Engineer: The target is the molecular chaperone Tir from Spirochaetota, possibly just one domain: MNVERIERYLLALAVTYEKVSEDVWIINDPDKGLNQIVLFVDESLLTVRTKVMNYPVTDDKKSLRLFRELLQLNRDLVHGAYAIEDDYIILMDTLELETMDREELQASLDAIGLGLAEHYDRLKQFLPGHEQEA

The starting binder is a nanobody, numbered sequentially rather than by an antibody scheme: EVQLVESGGGVVQPGGSLRLSCVASRIIVRDRNMAWYRQTPGNQRDWLATILWFGRTDYADSVKGRFTVSRDNAKNTVYLQMNSLRPEDTALYYCRDFRYNYWGQGTLVTVSS

A model of the two together, with the target as the first chain:
């Protein structure tokens, strides 16, 4: 039921995706700015996740600047949030399956796509090989 | 460009085990959604197993409990451990990177008594 409903929403939104298991989808739609967005069902939630960058913490001063930047960017997001998971900076959202409609899924994907497109230039300065001085 | 090289295929008796390897170049497998597929002549490739960049794994019903996907980040390699092999597992096995739709050339597994 929920799996079929999610797939109907993805089709109606005209995003390019591939279903990779019963309850897992990968969106790869460069025209919409959606790169390797993973959707999966987790109990009562649809989880939306994408990796933004690898960031193993090696420099506390640089990391403090990055984490402040991420918190500031979170204020700009209509849906979802940047987060730290292991050595990754991720952009994620969670949607409650019972109440989710197509418009809420669209808003979540739009916010992630916009964030990836508009925030990358600010975040890339923290990648290895960029900004060597603190 | 990106190359995926599968290996570890061979001839094995029913009930046997094999471990397939997929060595990647120009991508880091830790950062990717990767999968294993298999194909018999005249048929489409069948999905078997996926390992997502954050470590979640998923399996087709036909192999669940017998096959395990994993990766070794130090070797930049994705594995498929295949146990309790059956004649119907005879196929050409491929690994795949979902981001750019890259495929390897495949490694042949033959299960015969």
């Amino acid at each position: 039921m929920n799996v079929e409903r999610i797939e109907r929403y993805l089709l109606a939104l005209a995003v390019t995706y591939e279903k990779v298991s019963e309850d897992v989808w990968i969106i790869n739609d460069p025209d919409k700015g959606l790169n390797q967005i993973v959707l999966f069902v987790d109990e009562s939630l649809l989880t939306v996740r994408t990796k933004v960058m690898n960031y193993p913490v090696t420099d506390d001063k640089k990391s403090l600047r990055l984490f402040r930047e991420l918190l500031q960017l979170n204020r700009d997001l209509v849906h979802g949030a940047y987060a730290i998971e292991d050595d990754y900076i991720i952009l994620m959202d969670t949607l409650e399956l019972e109440t989710m409609d197509r418009e809420e899924l669209q808003a979540s994907l739009d916010a992630i796509g916009l964030g990836l497109a508009e925030h990358y230039d600010r975040l890339k300065q923290f990648l290895p090989g960029h900004e060597q001085e603190a | 460009e990106v190359q995926l090289v599968e290996s570890g295929g061979g001839v094995v008796q029913p009930g046997g085990s094999l471990r397939l390897s997929c060595v990647a170049s120009r991508i880091i497998v830790r950062d990717r959604n990767m999968a294993w597929y298999r194909q018999t002549p005249g048929n489409q490739r069948d999905w078997l197993a996926t390992i997502l960049w954050f470590g979640r794994t998923d399996y087709a019903d036909s192999v669940k409990g017998r096959f395990t996907v994993s990766r070794d980040n130090a070797k930049n390699t994705v594995y498929l451990q295949m146990n309790s092999l059956r004649p119907e597992d005879t196929a050409l096995y491929y690994c795949r990177d979902f981001r750019y739709n890259y495929w390897g050339q495949g490694t042949l597994v033959t299960v015969s008594s």

How does it sit?

Analyst: All structures and binding changes here are computed, and none is confirmed by measurement. The nanobody lies across the target's strands. In CDR2, Trp53 rests against target residues Arg49, Thr50, Lys51, Tyr88 and Ile90, with Phe54 alongside. In CDR3, Phe98 covers the target's Glu18, Val20 and Ile26. Binder residues Asp31, Arg56 and Arg96 form salt bridges with the target's Lys51, Asp23 and Glu18, respectively.

Engineer: The first round replaces Arg56 with Lys and Phe98 with Lys. Would that bind weaker or stronger?

Analyst: Much weaker, by prediction, with no reliable pose. Lys56 keeps the charge that paired with the target's Asp23, but Lys98 puts a charge where a ring covered the target's Val20 and Ile26. That seems the likelier cost, though neither replacement is isolated.

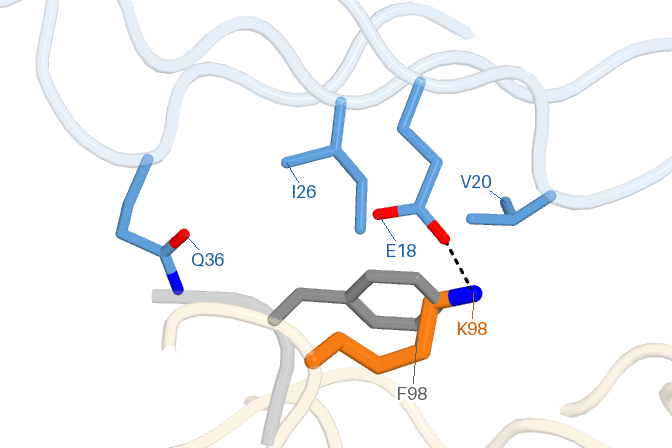
Phe98 to Lys beside target Glu18, Val20 and Ile26, with the old side chain gray, the new one orange and target residues blue. The close-ups each come from a single predicted structure, whose polar contacts are dashed; the description keeps to bonds found in a majority of the models.

Engineer: Is complex formation favoured by Leu52 to Ser with Phe54 to Tyr?

Analyst: It is predicted to be strongly disfavoured, and the binder finds no convincing placement. Leu52 grazed the target's Val24, Ile26 and Val38, while Phe54 lay against its Val38, Phe40 and Arg49. Both replacements bring hydroxyls to a largely greasy surface, which may be the trouble.

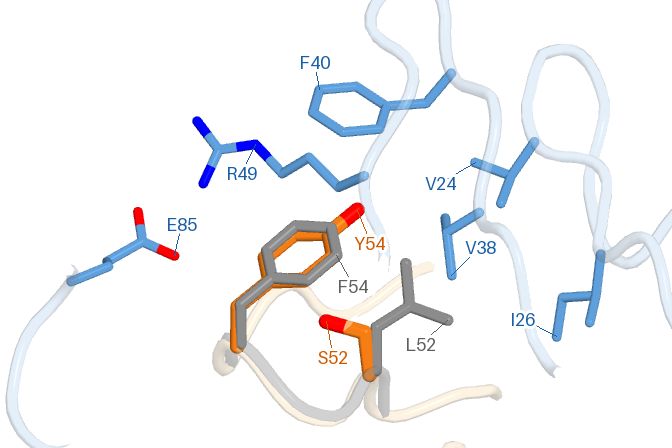
Leu52 to Ser and Phe54 to Tyr, overlaid on the earlier pose, near target Ile26, Val38 and Phe40.

Engineer: Does Trp53 to Ala with Asp58 to Thr leave affinity intact?

Analyst: No, predicted affinity drops sharply, and the pose becomes uncertain. Thr58 removes a negative charge near the target's Asp23, but Ala53 gives up the ring that spanned target Arg49, Lys51 and Tyr88. That lost surface probably dominates.

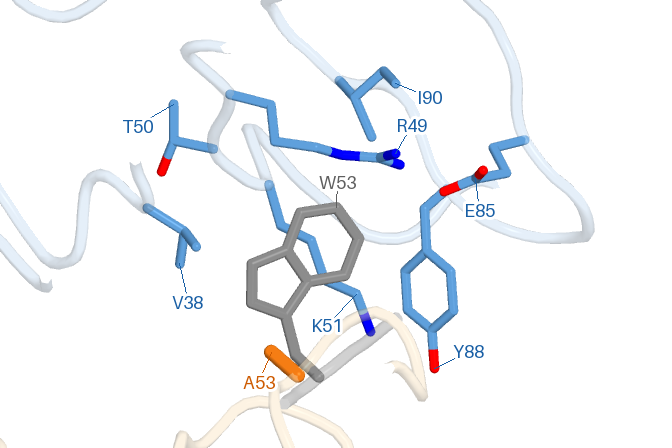
Trp53 to Ala beside target Arg49, Lys51, Tyr88 and Ile90.

Engineer: Would Phe98 to Leu with Arg99 to Phe bind weaker or stronger?

Analyst: Much weaker, most likely; no dependable pose is predicted. Leucine may cover the target's Val20 and Ile26 less well than a flat ring. Arg99, which touched the target's Gln36 and made a backbone hydrogen bond to its Asn28, changes too, so either could be responsible.

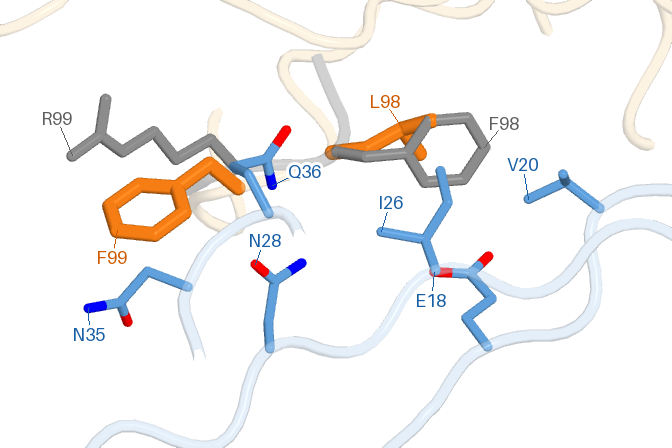
Phe98 to Leu and Arg99 to Phe near target Val20, Ile26, Asn28 and Gln36.

Engineer: Is the complex favoured by the binder's Thr50 to Tyr with Leu52 to Val?

Analyst: Disfavoured, the prediction says. Both residues barely reached the target before; now Tyr50 meets its Val20 and Val24, and Val52 its Val38. However, Arg56 loses its salt bridge and Arg99 its backbone hydrogen bond, so the extra bulk may displace neighbours.

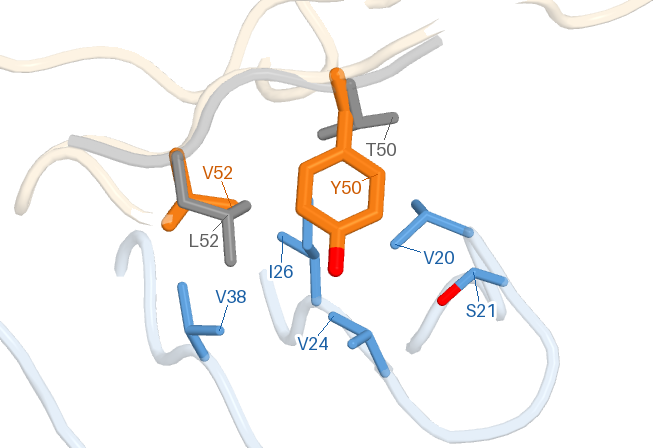
Thr50 to Tyr and Leu52 to Val facing target Val20, Val24 and Val38.

Engineer: Does affinity survive Asp58 to Leu with Arg99 to Phe?

Analyst: It is actually predicted to increase, making this the best design so far. Asp58 sat by the target's Ser21, near the like charge of its Asp23; Leu58 instead touches target Val20 and Val24. Phe99 spreads over target Asn28, Asn35 and Gln36. Together these apparently outweigh losing Arg56's salt bridge. They also make Leu98 the likelier culprit in round four.

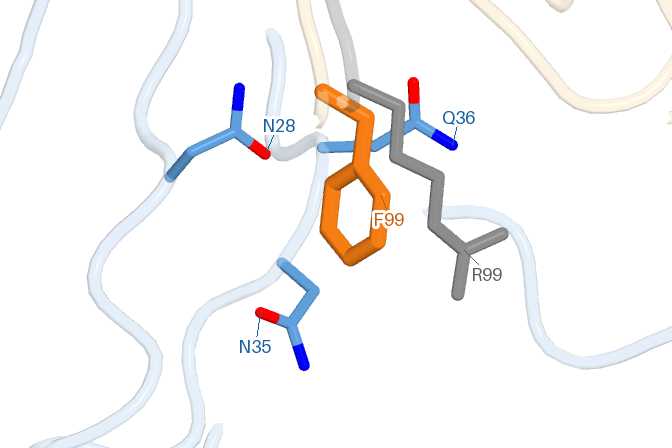
Arg99 to Phe against target Asn28, Asn35 and Gln36.

Engineer: From that design, would Trp53 to Gln with Phe54 to Tyr be weaker or stronger?

Analyst: The expectation is much weaker binding, without a trustworthy pose. Trp53 offered broad packing and a hydrogen bond to the backbone of the target's Gln36. Glutamine can hydrogen-bond but lacks that flat surface, and Tyr54 again puts a hydroxyl near the target's Val38 and Phe40.

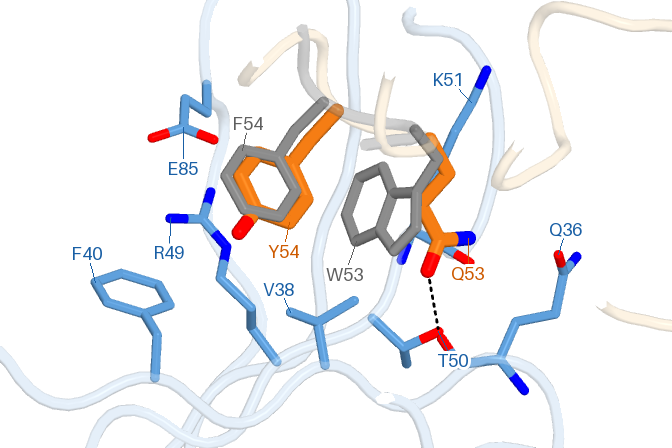
Trp53 to Gln and Phe54 to Tyr near target Val38, Phe40, Arg49 and Lys51.

Engineer: Is binding favoured by Leu52 to Met with Phe54 to Trp?

Analyst: Strongly disfavoured in the modelling, which settles on no clear pose. Leu52 and Phe54 both leaned on the target's Val38. The replacements stay hydrophobic, so their greater length and bulk may be the problem.

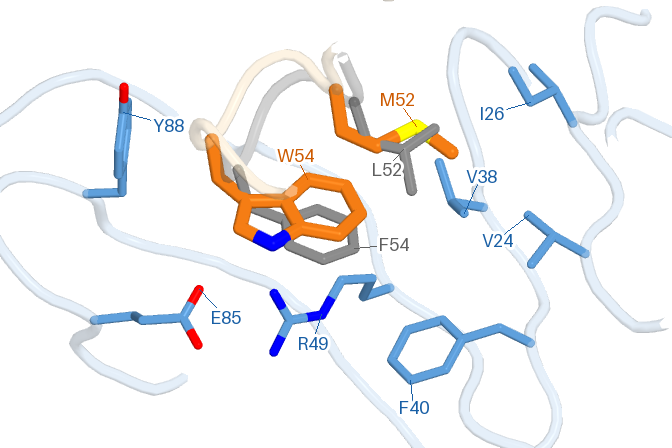
Leu52 to Met and Phe54 to Trp around target Ile26, Val38 and Phe40.

Engineer: Does Arg30 to Ser with Trp53 to Tyr preserve affinity?

Analyst: No, computed affinity falls steeply. Ser30 trades Arg30's packing on the target's Asn54 and Tyr88 for a backbone hydrogen bond to the latter. Tyr53 still reaches target Arg49 through Lys51, but loses target Tyr88, Ile90 and the bond to Gln36. Both loosen the packing around the target's Tyr88, a plausible cause.

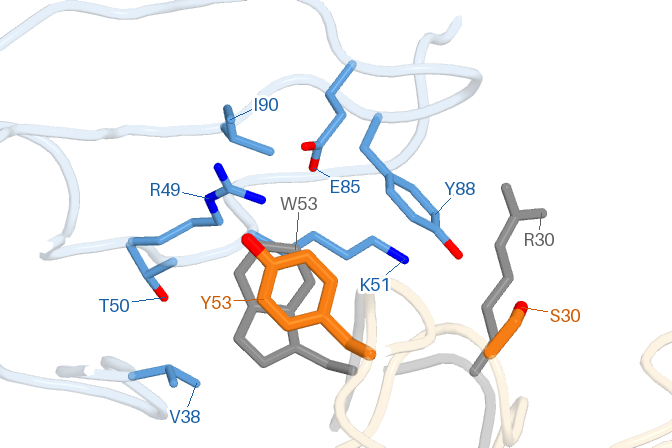
Arg30 to Ser and Trp53 to Tyr near target Lys51, Tyr88 and Ile90.

Engineer: Would Arg30 to Ser with Phe54 to Trp bind weaker or stronger?

Analyst: Weaker, according to the prediction. Trp54 keeps the same target partners, Val38, Phe40 and Arg49, so its size buys nothing evident. Ser30 again gives up arginine's packing, now bonding through its backbone to the target's Lys51, and Phe99 slips off the target's Asn28.

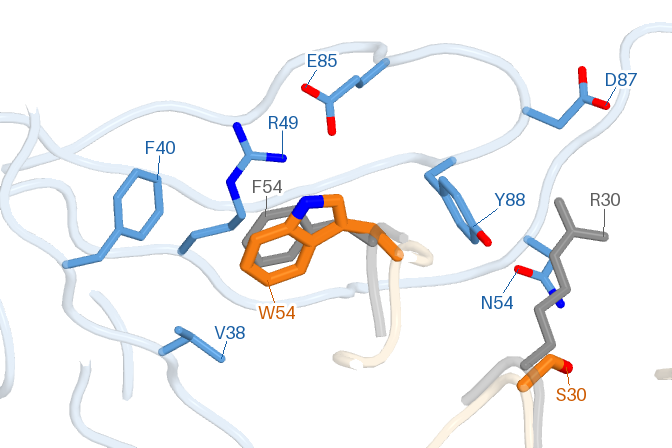
Arg30 to Ser and Phe54 to Trp near target Phe40, Arg49, Asn54 and Tyr88.

Engineer: Is complex formation favoured by Arg32 to Gln with Trp53 to Gln?

Analyst: It is modelled as disfavoured. Gln32 hydrogen-bonds to the target's Gln36, which Arg32 only brushed. But Gln53 contacts just the target's Lys51, and Phe54 leaves the target's Phe40. New polar bonds seem a poor exchange for the ring's packing.

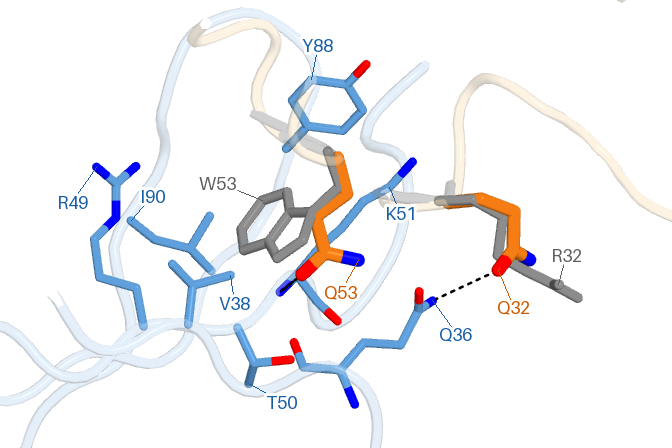
Arg32 to Gln and Trp53 to Gln beside target Gln36, Lys51 and Tyr88.

Engineer: Does Leu58 back to Asp, with Phe98 to Tyr, leave affinity intact?

Analyst: Predicted affinity rises, so this becomes the best design so far, still carrying Phe99. Asp58 exchanges leucine's greasy contacts for a hydrogen bond to the target's Ser21, and Arg56 regains its salt bridge. Tyr98 keeps a ring on target Glu18 and Ile26 and recovers Val20, which Phe98 had left. Either replacement could supply the gain.

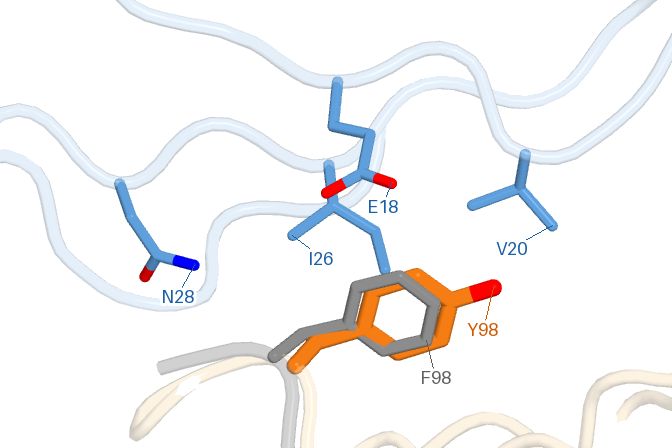
Phe98 to Tyr over target Glu18, Val20 and Ile26.

Engineer: On that background, would Asn33 to Asp bind weaker or stronger?

Analyst: Weaker is the prediction. Both side chains touch the target's Ile26, so the contacts don't explain it. Burying a charge beside that hydrophobic residue may be costly.

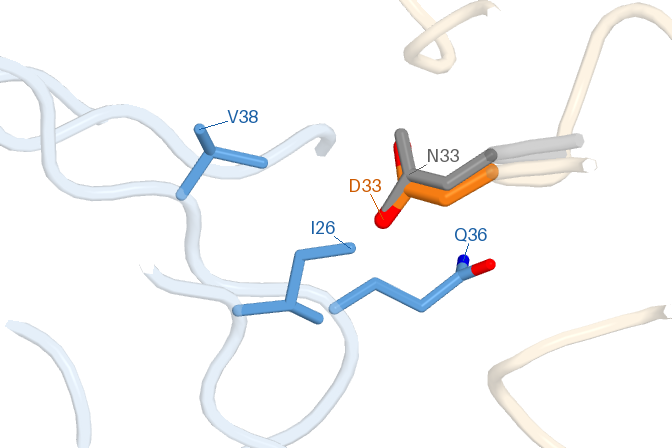
Asn33 to Asp next to target Ile26, Gln36 and Val38.

Engineer: Is the complex favoured by Asn33 to Ala with Tyr98 to Leu?

Analyst: Heavily disfavoured, by prediction, with no credible pose. Both original residues covered the target's Ile26, and both shrink, probably leaving it poorly packed. This echoes round four, which also had Leu98.

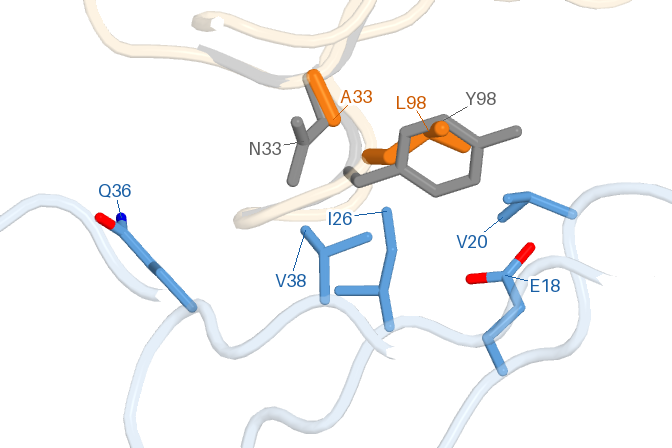
Asn33 to Ala and Tyr98 to Leu around target Val20, Ile26 and Gln36.

Engineer: Does Trp53 to Phe alone preserve affinity?

Analyst: Affinity is predicted to increase, giving a new best design so far. Phe53 loses the hydrogen bond to the target's Gln36 but keeps all of tryptophan's packing partners and adds the target's Val38. Phe99 also gains a backbone hydrogen bond to the target's Asn28. A compact, nonpolar ring seems to fit best, consistent with the Ala, Gln and Tyr variants.

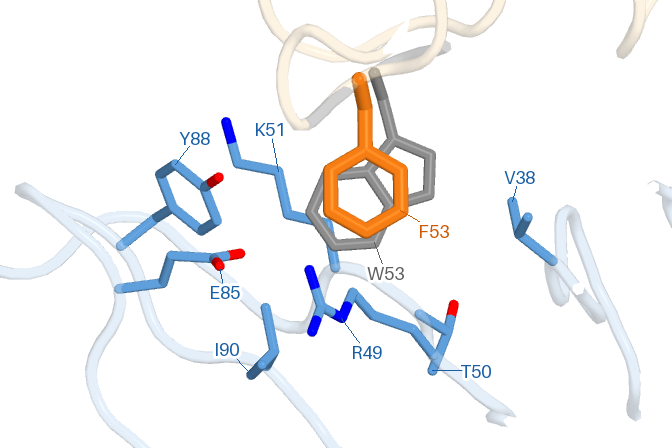
Trp53 to Phe among target Val38, Arg49, Lys51, Tyr88 and Ile90.

Engineer: With Phe53 kept, would Asn33 to Gln plus Arg56 to Leu be weaker or stronger?

Analyst: Much weaker, most likely, as no firm pose is predicted. Leu56 cannot form the salt bridge to the target's Asp23. The longer Gln33 may also fit badly where asparagine touched the target's Ile26 and hydrogen-bonded to its Gln36.

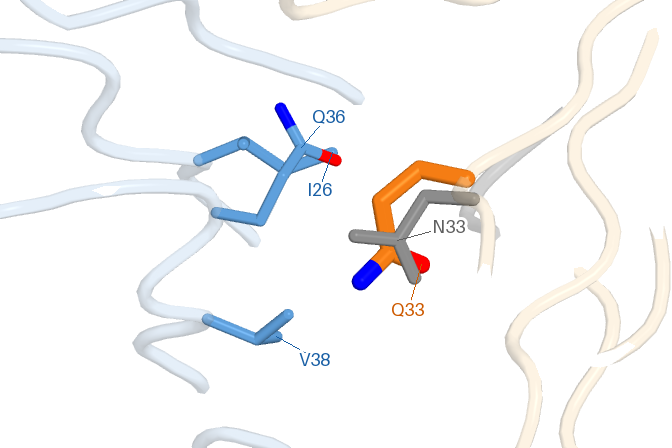
Asn33 to Gln, overlaid on the earlier pose, near target Ile26 and Gln36.

Engineer: Is complex formation favoured by Asp58 to Glu with Arg96 to Lys?

Analyst: Neither favoured nor disfavoured; predicted binding is about the same, so these are not kept. Glu58 retains the bond to the target's Ser21 and reaches its Val20 and Val24, but remains near its negative Asp23. Lys96 preserves the salt bridge to the target's Glu18.

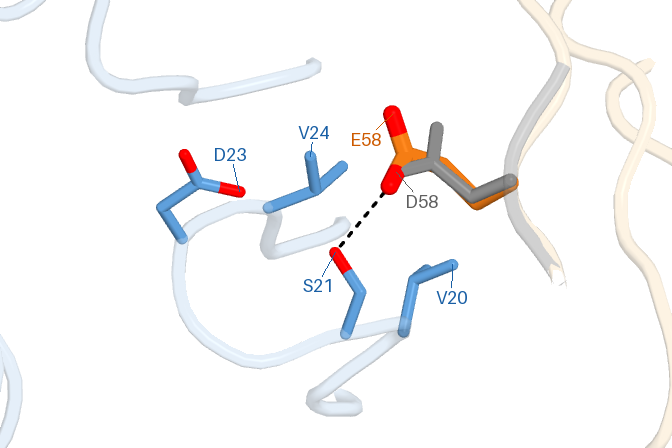
Asp58 to Glu beside target Val20, Ser21, Asp23 and Val24.

Engineer: Which design is best overall?

Analyst: The one carrying Trp53 to Phe, Phe98 to Tyr and Arg99 to Phe. It is predicted to bind far better than the start, with a confidently modelled interface: EVQLVESGGGVVQPGGSLRLSCVASRIIVRDRNMAWYRQTPGNQRDWLATILFFGRTDYADSVKGRFTVSRDNAKNTVYLQMNSLRPEDTALYYCRDYFYNYWGQGTLVTVSS

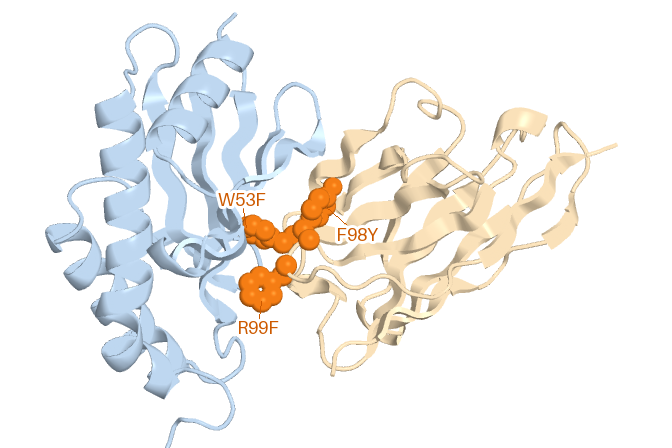
The final complex, with the target pale blue, the binder pale orange and side chains differing from the start as orange spheres.

Engineer: What does this target want from a binder?

Analyst: The predictions favour aromatic rings across its strands: Phe53 against target Val38, Arg49 through Lys51, Tyr88 and Ile90; Phe54 on target Val38 and Phe40; Tyr98 over target Val20 and Ile26; and Phe99 along target Asn28, Asn35 and Gln36. Only Phe53's benefit is isolated. Between the rings, they favour keeping Leu52 and the neutral Asn33.

Around the edge, they favour complementary charges: binder Arg30, Asp31, Arg56 and Arg96 facing target Asp87, Lys51, Asp23 and Glu18, respectively. Lys96 appears tolerated, and position 58 accepts Asp or Glu bonded to the target's Ser21.

They argue against a negative charge at binder position 33 and, from paired replacements only, against small or polar side chains at 53, Tyr or Trp at 54, and losing the ring at 98.